Residue replacements in a minibinder against a Balneolaceae fasciclin domain-containing protein

A lone phenylalanine stood out from the leucine-rich N-terminal helix of the target, a fasciclin domain-containing protein from Balneolaceae. All structures and binding effects described here came from computation, and none from measurement.

Target sequence: MRPLLLTLFLSLLLNSCMQDKKPVPQQNPEVPNNIMSEEMTILDFISEKEDFSNFLHLIKHVNLDDTLDQEGSFTLLIPSNKAMDKISPEKIEYLLKKENKGLLTEIIELHFVREKYRLNELTNKQELNTFRPTSNIHVRIKENSLTLSQGIPVNSFVGFSNGNIIVVDRILVHLTI

Starting binder: MSEREEIKERIKKIVKAIIKLENGDFESEEERKDLIHKVEIHQDFFLFQLNDYGDEDLRQELIEYIEEQ

Co-folded model of the target and the binder:
Amino acid sequence: MRPLLLTLFLSLLLNSCMQDKKPVPQQNPEVPNNIMSEEMTILDFISEKEDFSNFLHLIKHVNLDDTLDQEGSFTLLIPSNKAMDKISPEKIEYLLKKENKGLLTEIIELHFVREKYRLNELTNKQELNTFRPTSNIHVRIKENSLTLSQGIPVNSFVGFSNGNIIVVDRILVHLTI
Amino acid sequence: MSEREEIKERIKKIVKAIIKLENGDFESEEERKDLIHKVEIHQDFFLFQLNDYGDEDLRQELIEYIEEQ
């Protein structure tokens, strides 16, 4: 007789089949687009903003903060502290354990897109290359919504010396309540 | 290792943790909570990765793997 938890896992796998997300006439919701100074790096900006402190802490934990201060052209997909509040403190504590640094690194790398993008440059079904070599961010545009894999953009900051920021409403994996 | 192999290794970690939970193979409530978080987080990342990878033959292979456990 199959254990209950394995049966529940099997049902998750069976129910995670691809859902058809048909394109609709493109009408992007209004997402703020803030113009920044080319004298400022992405690291300068998010270090000054309390609202990004929780995700910045994770970035520093996996030693990716130096990338945010270096020359280049990339896009940071960053959840605000409000978005990070959707994750239980126990899950965050688990990810911060030394043995889980590899898993956390994989999650954080999904948020570093290798090219500089603005929201109005994105097209339906576009794939954005990330710092995680085997994974891309998938752009979906449906009805009045745009998603970056599973995140919904809620703000953007463009024109840093080393790239752009898109603020998303969640961390970009299924880390939900 | 390839992404296909990563997905296969990840499901093995999930199944191991689930079996420990089902068997009560832990000595404290702290250990039990750790196993629960391990299952939840690895399931979340596994489903993200599997759906993004989009290989239906692999999905069927993994369904059969779970059914054999």

That residue, target Phe9, lay among side chains from all three binder helices. The binder's second helix also ran past target Tyr94 and Lys97 and a largely nonpolar patch around Leu110 and Val173. Each mutant was compared with the parent sequence, meaning the best design up to that point.

1. E22Q produced weaker predicted binding. In helix 1, binder Glu22 had rested against target Pro3 and Leu5 and hydrogen-bonded to the backbone of Leu4 and Leu5. Gln22 kept all of this, so the contacts did not explain the loss. Possibly a negative charge better suited the start of the target helix, where backbone NH groups lie exposed.

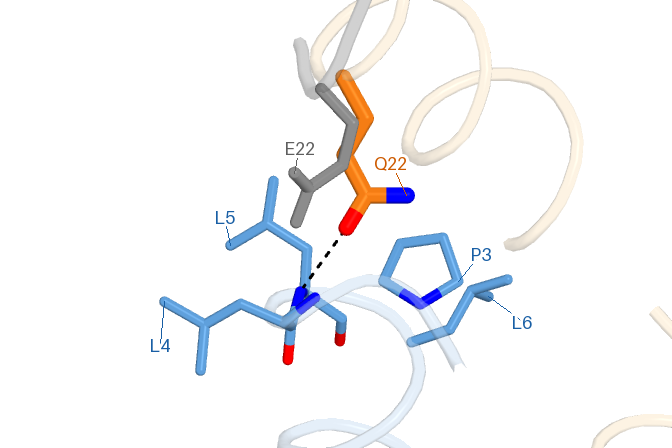
E22Q, with the old side chain in gray, the new one in orange, and target Pro3, Leu4, Leu5 and Leu6 in blue. Throughout, dashed lines are the polar contacts of just the one model drawn; the discussion ignores those that don't recur across predictions.

2. Mutant Q49Y was predicted to bind more loosely than the parent sequence. Binder Gln49, in helix 2, had only grazed target Arg132, and the mutant could not be placed reliably on the target. An aromatic ring may have been too bulky beside that target loop.

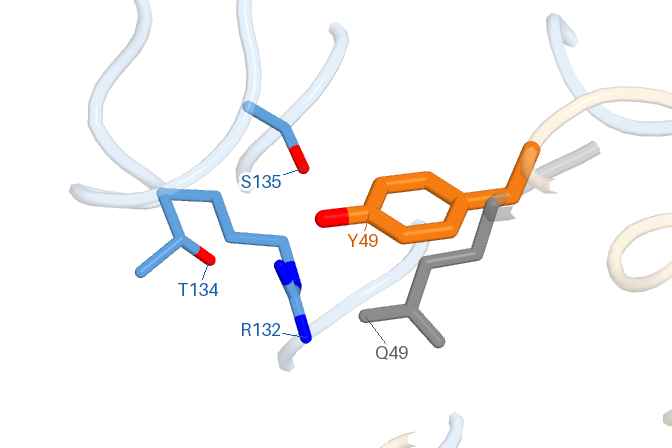
Q49Y overlaid on the parent pose, near target Arg132, Thr134 and Ser135.

3. For F48M, computed affinity fell relative to the parent sequence. The ring of binder Phe48, in helix 2, had lain against target Leu110 and Val173. No dependable pose emerged with methionine, which is also nonpolar but more flexible, and may have covered this patch less fully in the starting background.

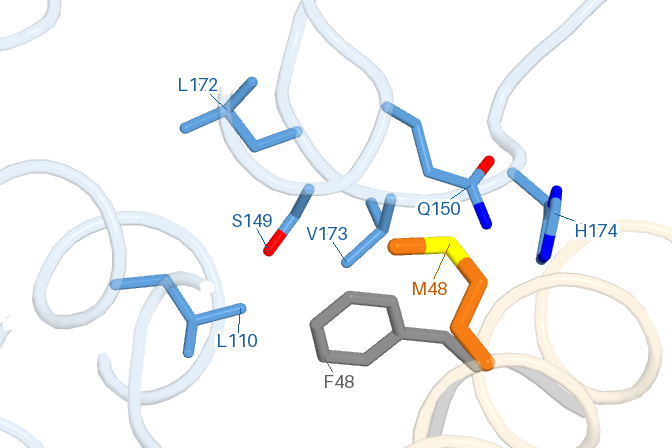
F48M overlaid on the parent pose, with target residues including Leu110, Leu172 and Val173.

4. With I41Y, predicted affinity worsened greatly. Binder Ile41, midway along helix 2, had nestled among target Lys91, Tyr94, Leu95 and Leu175. The mutant's placement was uncertain, but a long, rigid side chain with a polar tip probably fitted poorly in this mostly nonpolar hollow.

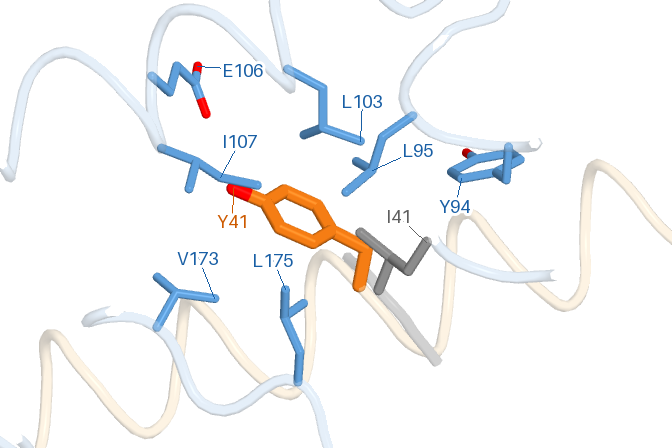
I41Y among target residues including Tyr94, Leu95, Leu103 and Leu175.

5. Together, E3D, F46N and E67P produced much weaker predicted binding. Binder Glu3 had touched target Thr134, Phe46 had met target Phe9 and Leu13, and Glu67 had met target Leu10. No trustworthy pose resulted. Polar asparagine against a greasy helix was one plausible cause and proline in helix 3 another, but their effects were not separated.

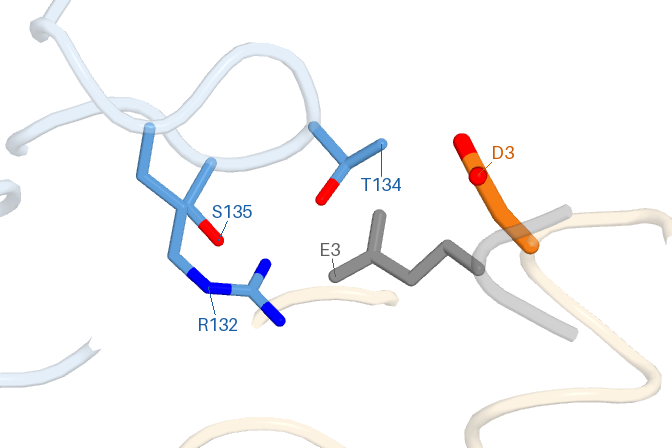
E3D overlaid on the parent pose, near target Arg132, Thr134 and Ser135.

6. Mutant K38P was modelled as a far looser binder than the parent sequence. Binder Lys38 had leaned on target Tyr94, and the mutant's position remained unresolved. Proline lacks the backbone NH that a helix needs, so it likely distorted helix 2, which carried much of the interface.

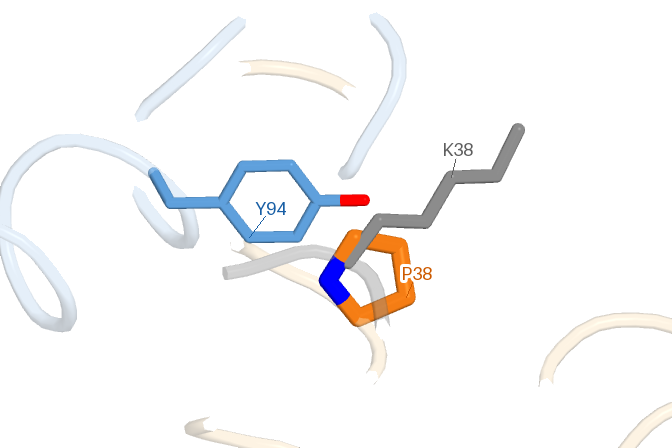
K38P overlaid on the parent pose, beside target Tyr94.

7. For L21I, predicted affinity dropped. Binder Leu21, late in helix 1, had contacted target Leu5. The mutant gave no reliable complex to inspect. Isoleucine matches leucine in size but branches nearer the backbone, which suggested that shape mattered here as well as hydrophobicity.

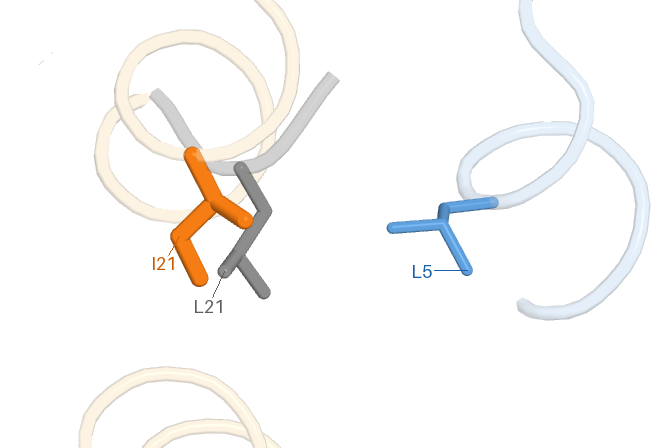
L21I overlaid on the parent pose, beside target Leu5.

8. With D34I, computed affinity worsened sharply. Binder Asp34, early in helix 2, had sat against target Tyr94 and formed a salt bridge with Lys97. The mutant could not be positioned with confidence, though losing the lysine's charged partner was a reasonable explanation.

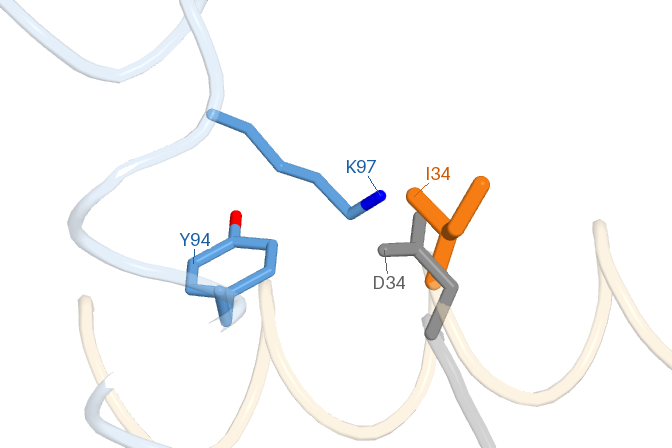
D34I beside target Tyr94 and Lys97.

9. The combination of E3L, Q49V and R59I produced far weaker predicted binding, with no settled pose. Binder Glu3 and Gln49 had bordered target Thr134 and Arg132, respectively. Binder Arg59, in helix 3, had hydrogen-bonded to target Ser16 and the Leu13 backbone while touching Cys17. An isoleucine side chain cannot make those bonds, although any of the replacements could have contributed.

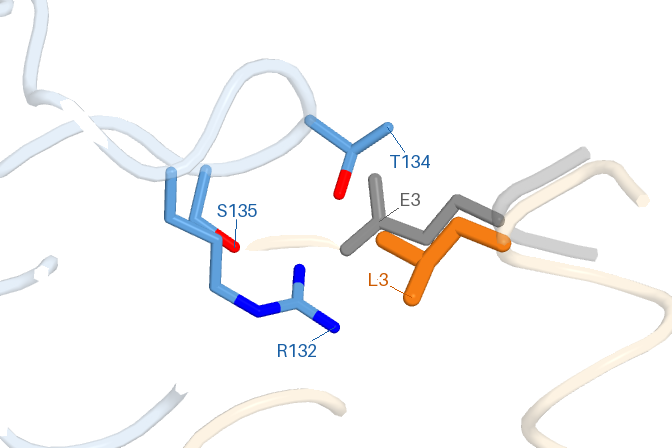
E3L overlaid on the parent pose, near target Arg132, Thr134 and Ser135.

10. The mutant carrying E3A, F48M and I66V was predicted to bind more tightly, and it replaced the starting design as the parent sequence. Binder Ala3 still touched target Thr134, Met48 kept target Leu110 but lost Val173, and Val66 in helix 3 reached target Leu6 as well as Phe9 and Leu10. Binder Glu6 gained a hydrogen bond to target Thr134, and binder Glu30 a salt bridge to Lys97, while some packing against target Lys91, Tyr94 and Leu175 lapsed. Since F48M alone had been unfavorable, the other replacements may have outweighed or accommodated it, but none could be credited individually.

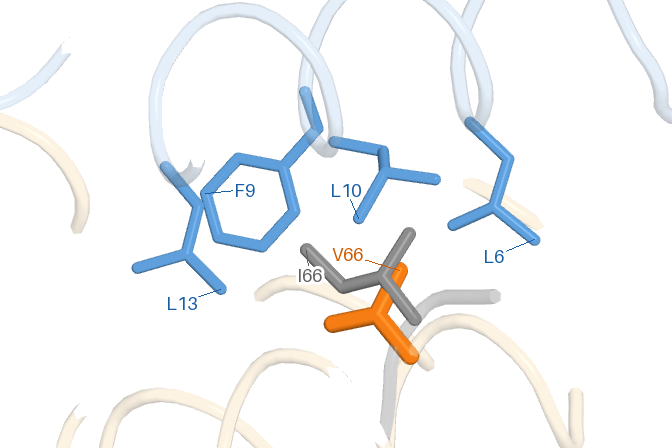
I66V with target Leu6, Phe9, Leu10 and Leu13.

11. For Y53T, predicted affinity stayed about level. Binder Tyr53, at the end of helix 2, had lain on target Thr134, whereas Thr53 made no lasting contact. That packing apparently contributed little, and the replacement was not carried forward.

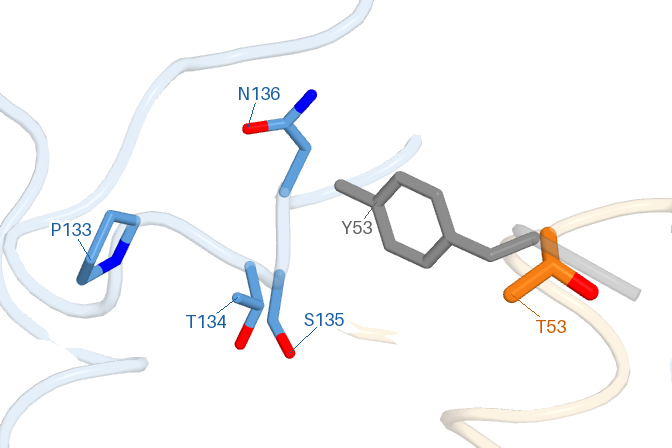
Y53T near target Pro133, Thr134, Ser135 and Asn136.

12. With H42V, modelled affinity worsened. Binder His42, in helix 2, had contacted target Leu103, but Val42 met Val173 and Leu175 in a shifted pose. Binder Glu6 lost its bonds to target Arg132 and Thr134, and binder Arg10 traded its salt bridge with Glu106 for a hydrogen bond to the Val173 backbone. New packing on target Ile87 and Leu13 seemingly did not repay those losses.

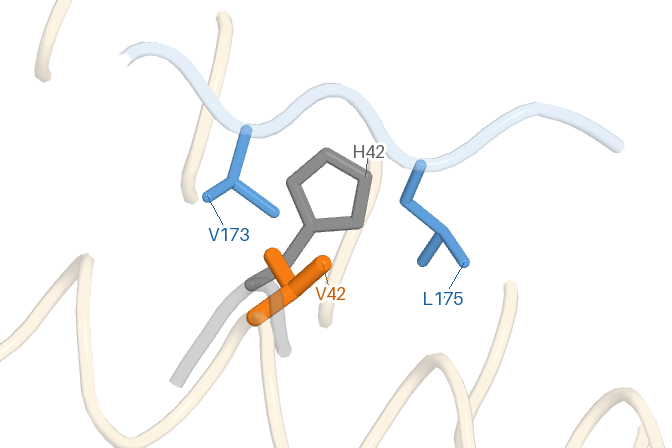
H42V near target Val173 and Leu175, with the old binder laid onto the new pose.

13. F46Y produced much weaker predicted binding. Binder Phe46, in helix 2, had pressed against target Phe9 and Leu13, whereas Tyr46 left both and merely brushed Leu103. Among other changes, binder Val15 lost target Leu6 and binder Glu30 lost its salt bridge. The added hydroxyl was probably costly to bury among nonpolar side chains.

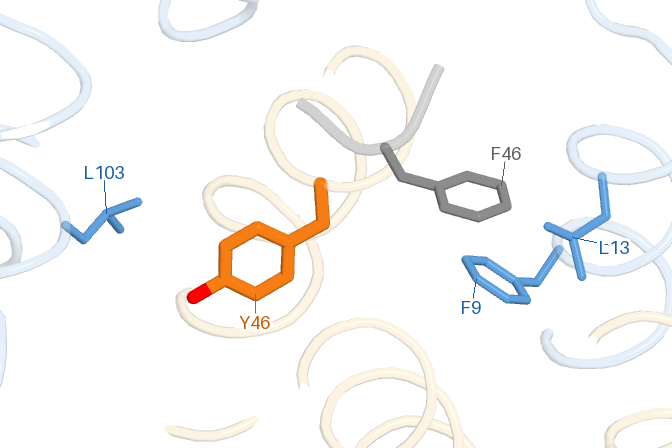
F46Y with target Phe9, Leu13 and Leu103.

14. The mutant with E22D, K38A and G54A was predicted to be on par with the parent sequence, which was retained. Binder Asp22 still hydrogen-bonded to the target backbone, at Leu5 and Leu6, consistent with either acid suiting that helix end. Binder Ala38 skimmed target Tyr94 as lysine had, and loop position 54 stayed free of steady contact. The tolerance of alanine suggested that K38P had acted through the backbone.

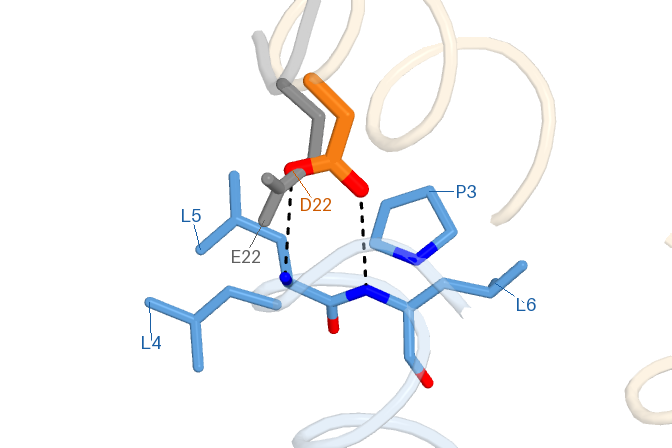
E22D with target Pro3, Leu4, Leu5 and Leu6.

15. For D44E, computed affinity rose, and the mutant became the parent sequence. In helix 2, binder Asp44 had touched target Val173 and His174 and hydrogen-bonded to the His174 backbone. Glu44 kept only the His174 packing. Elsewhere, binder Glu67 gained a backbone hydrogen bond with target Arg2, and binder Glu6 approached the like-charged target Glu106. These contacts did not readily explain the gain, though glutamate's greater helix preference may have helped.

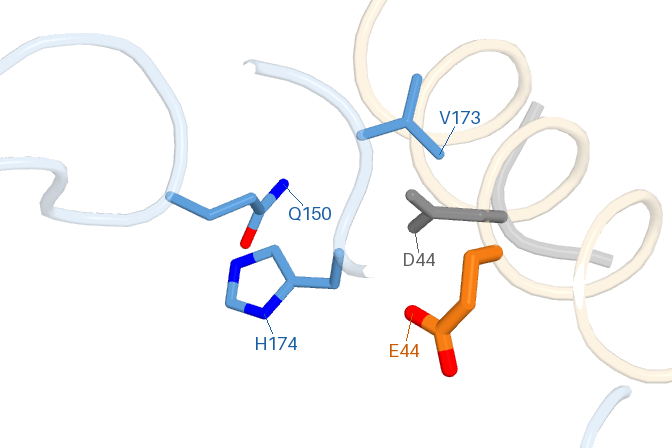
D44E near target Gln150, Val173 and His174.

16. With I41L, I63V and E67N, predicted affinity worsened. Binder Leu41 kept the same neighbors, Val63 added target Leu10 to Leu13 and Leu14, and Asn67 exchanged Leu10 packing for a further hydrogen bond to target Arg2. Binder Arg59 gained contact with target Cys17 but lost its hydrogen bonds to Ser16 and the Leu14 backbone. Helix 3 may have sat less well, but no single cause was isolated.

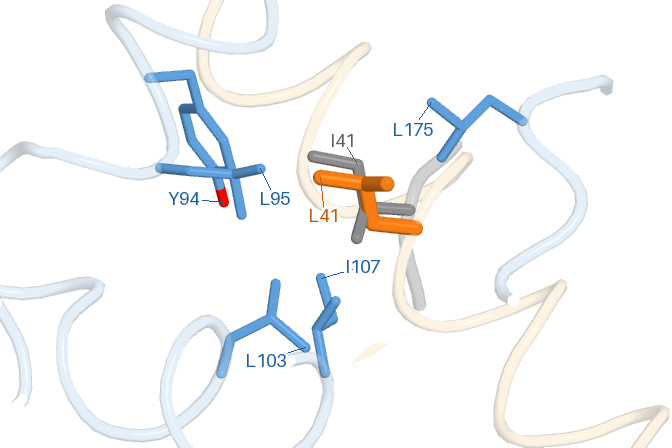
I41L among target Tyr94, Leu95, Leu103, Ile107 and Leu175.

17. Together, I18T, E44L and F45W produced far weaker modelled binding. Binder Thr18, in helix 1, kept target Leu5 and Leu6 but lost Phe9. Binder Leu44 stayed on target His174, and Trp45 added target Ile107 to Glu106, Leu110 and Val173. Binder Leu21 and Met48 parted from target Leu5 and Leu110, respectively. Polarity at 18, lost charge at 44 or crowding at 45 could each have been responsible.

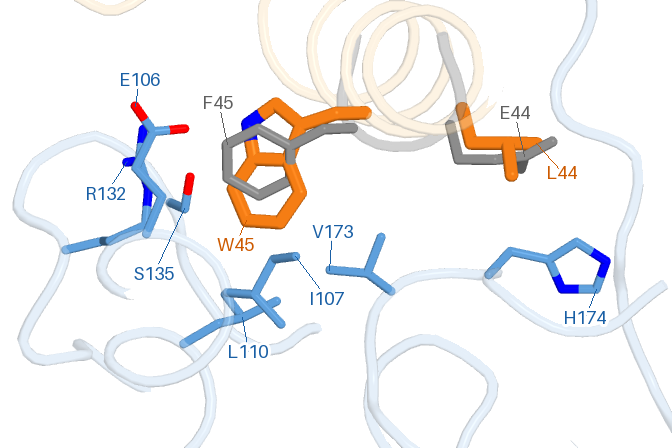
F45W and E44L with target residues including Glu106, Ile107, Leu110, Val173 and His174.

18. Mutant F45L was predicted to bind more tightly than the parent sequence and was kept. Binder Phe45, in helix 2, had contacted target Glu106, Leu110 and Val173, while Leu45 touched only Val173. Binder Asp52 gained a hydrogen bond to the target Asn136 backbone, and binder Glu6 no longer lay close to target Glu106, although binder Arg59 lost some packing. The smaller side chain perhaps let the surrounding polar groups settle more favorably.

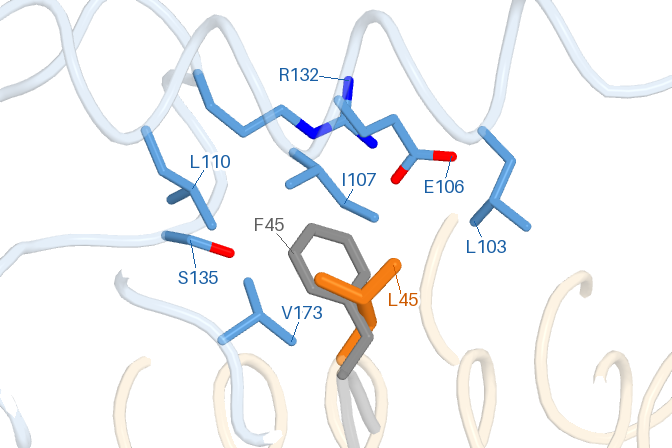
F45L with target residues including Glu106, Ile107, Leu110 and Val173.

The best design overall carried E3A, D44E, F45L, F48M and I66V. It was predicted to bind far better than the starting design, with a confidently modelled interface.

Final binder: MSAREEIKERIKKIVKAIIKLENGDFESEEERKDLIHKVEIHQELFLMQLNDYGDEDLRQELIEYVEEQ

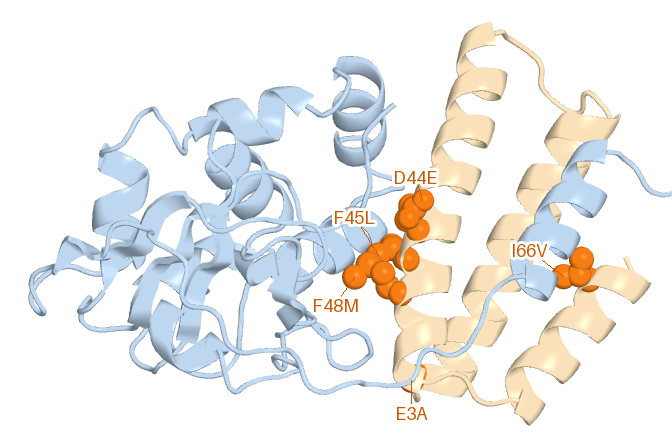
The whole final complex, with the target in pale blue, the binder in pale orange and side chains that differ from the start as orange spheres.

The predictions favored a nonpolar surface around target Phe9 and its neighboring leucines, built from binder Ile11, Ile14, Val15, Ile18, Leu21, Phe46, Leu47, Ile63 and Val66. Within it, phenylalanine was strongly preferred to tyrosine at 46, and leucine was preferred to isoleucine at 21. Along helix 2, they favored Ile41 beside target Tyr94, His42 against target Leu103, Glu44 against target His174 and the modestly sized Leu45 against target Val173. Binder Met48 succeeded only in company with other replacements.

Around this core, the favored designs kept an acid at binder position 22 for the start of the target helix, Asp34 for target Lys97, and Arg59 near target Ser16. Binder Glu6 and Arg10 paired with target Arg132 and Glu106. The predictions argued against proline within helix 2, tyrosine at 41 or 49, valine at 42, removal of the acids at 22 and 34, and new polar groups facing target Phe9.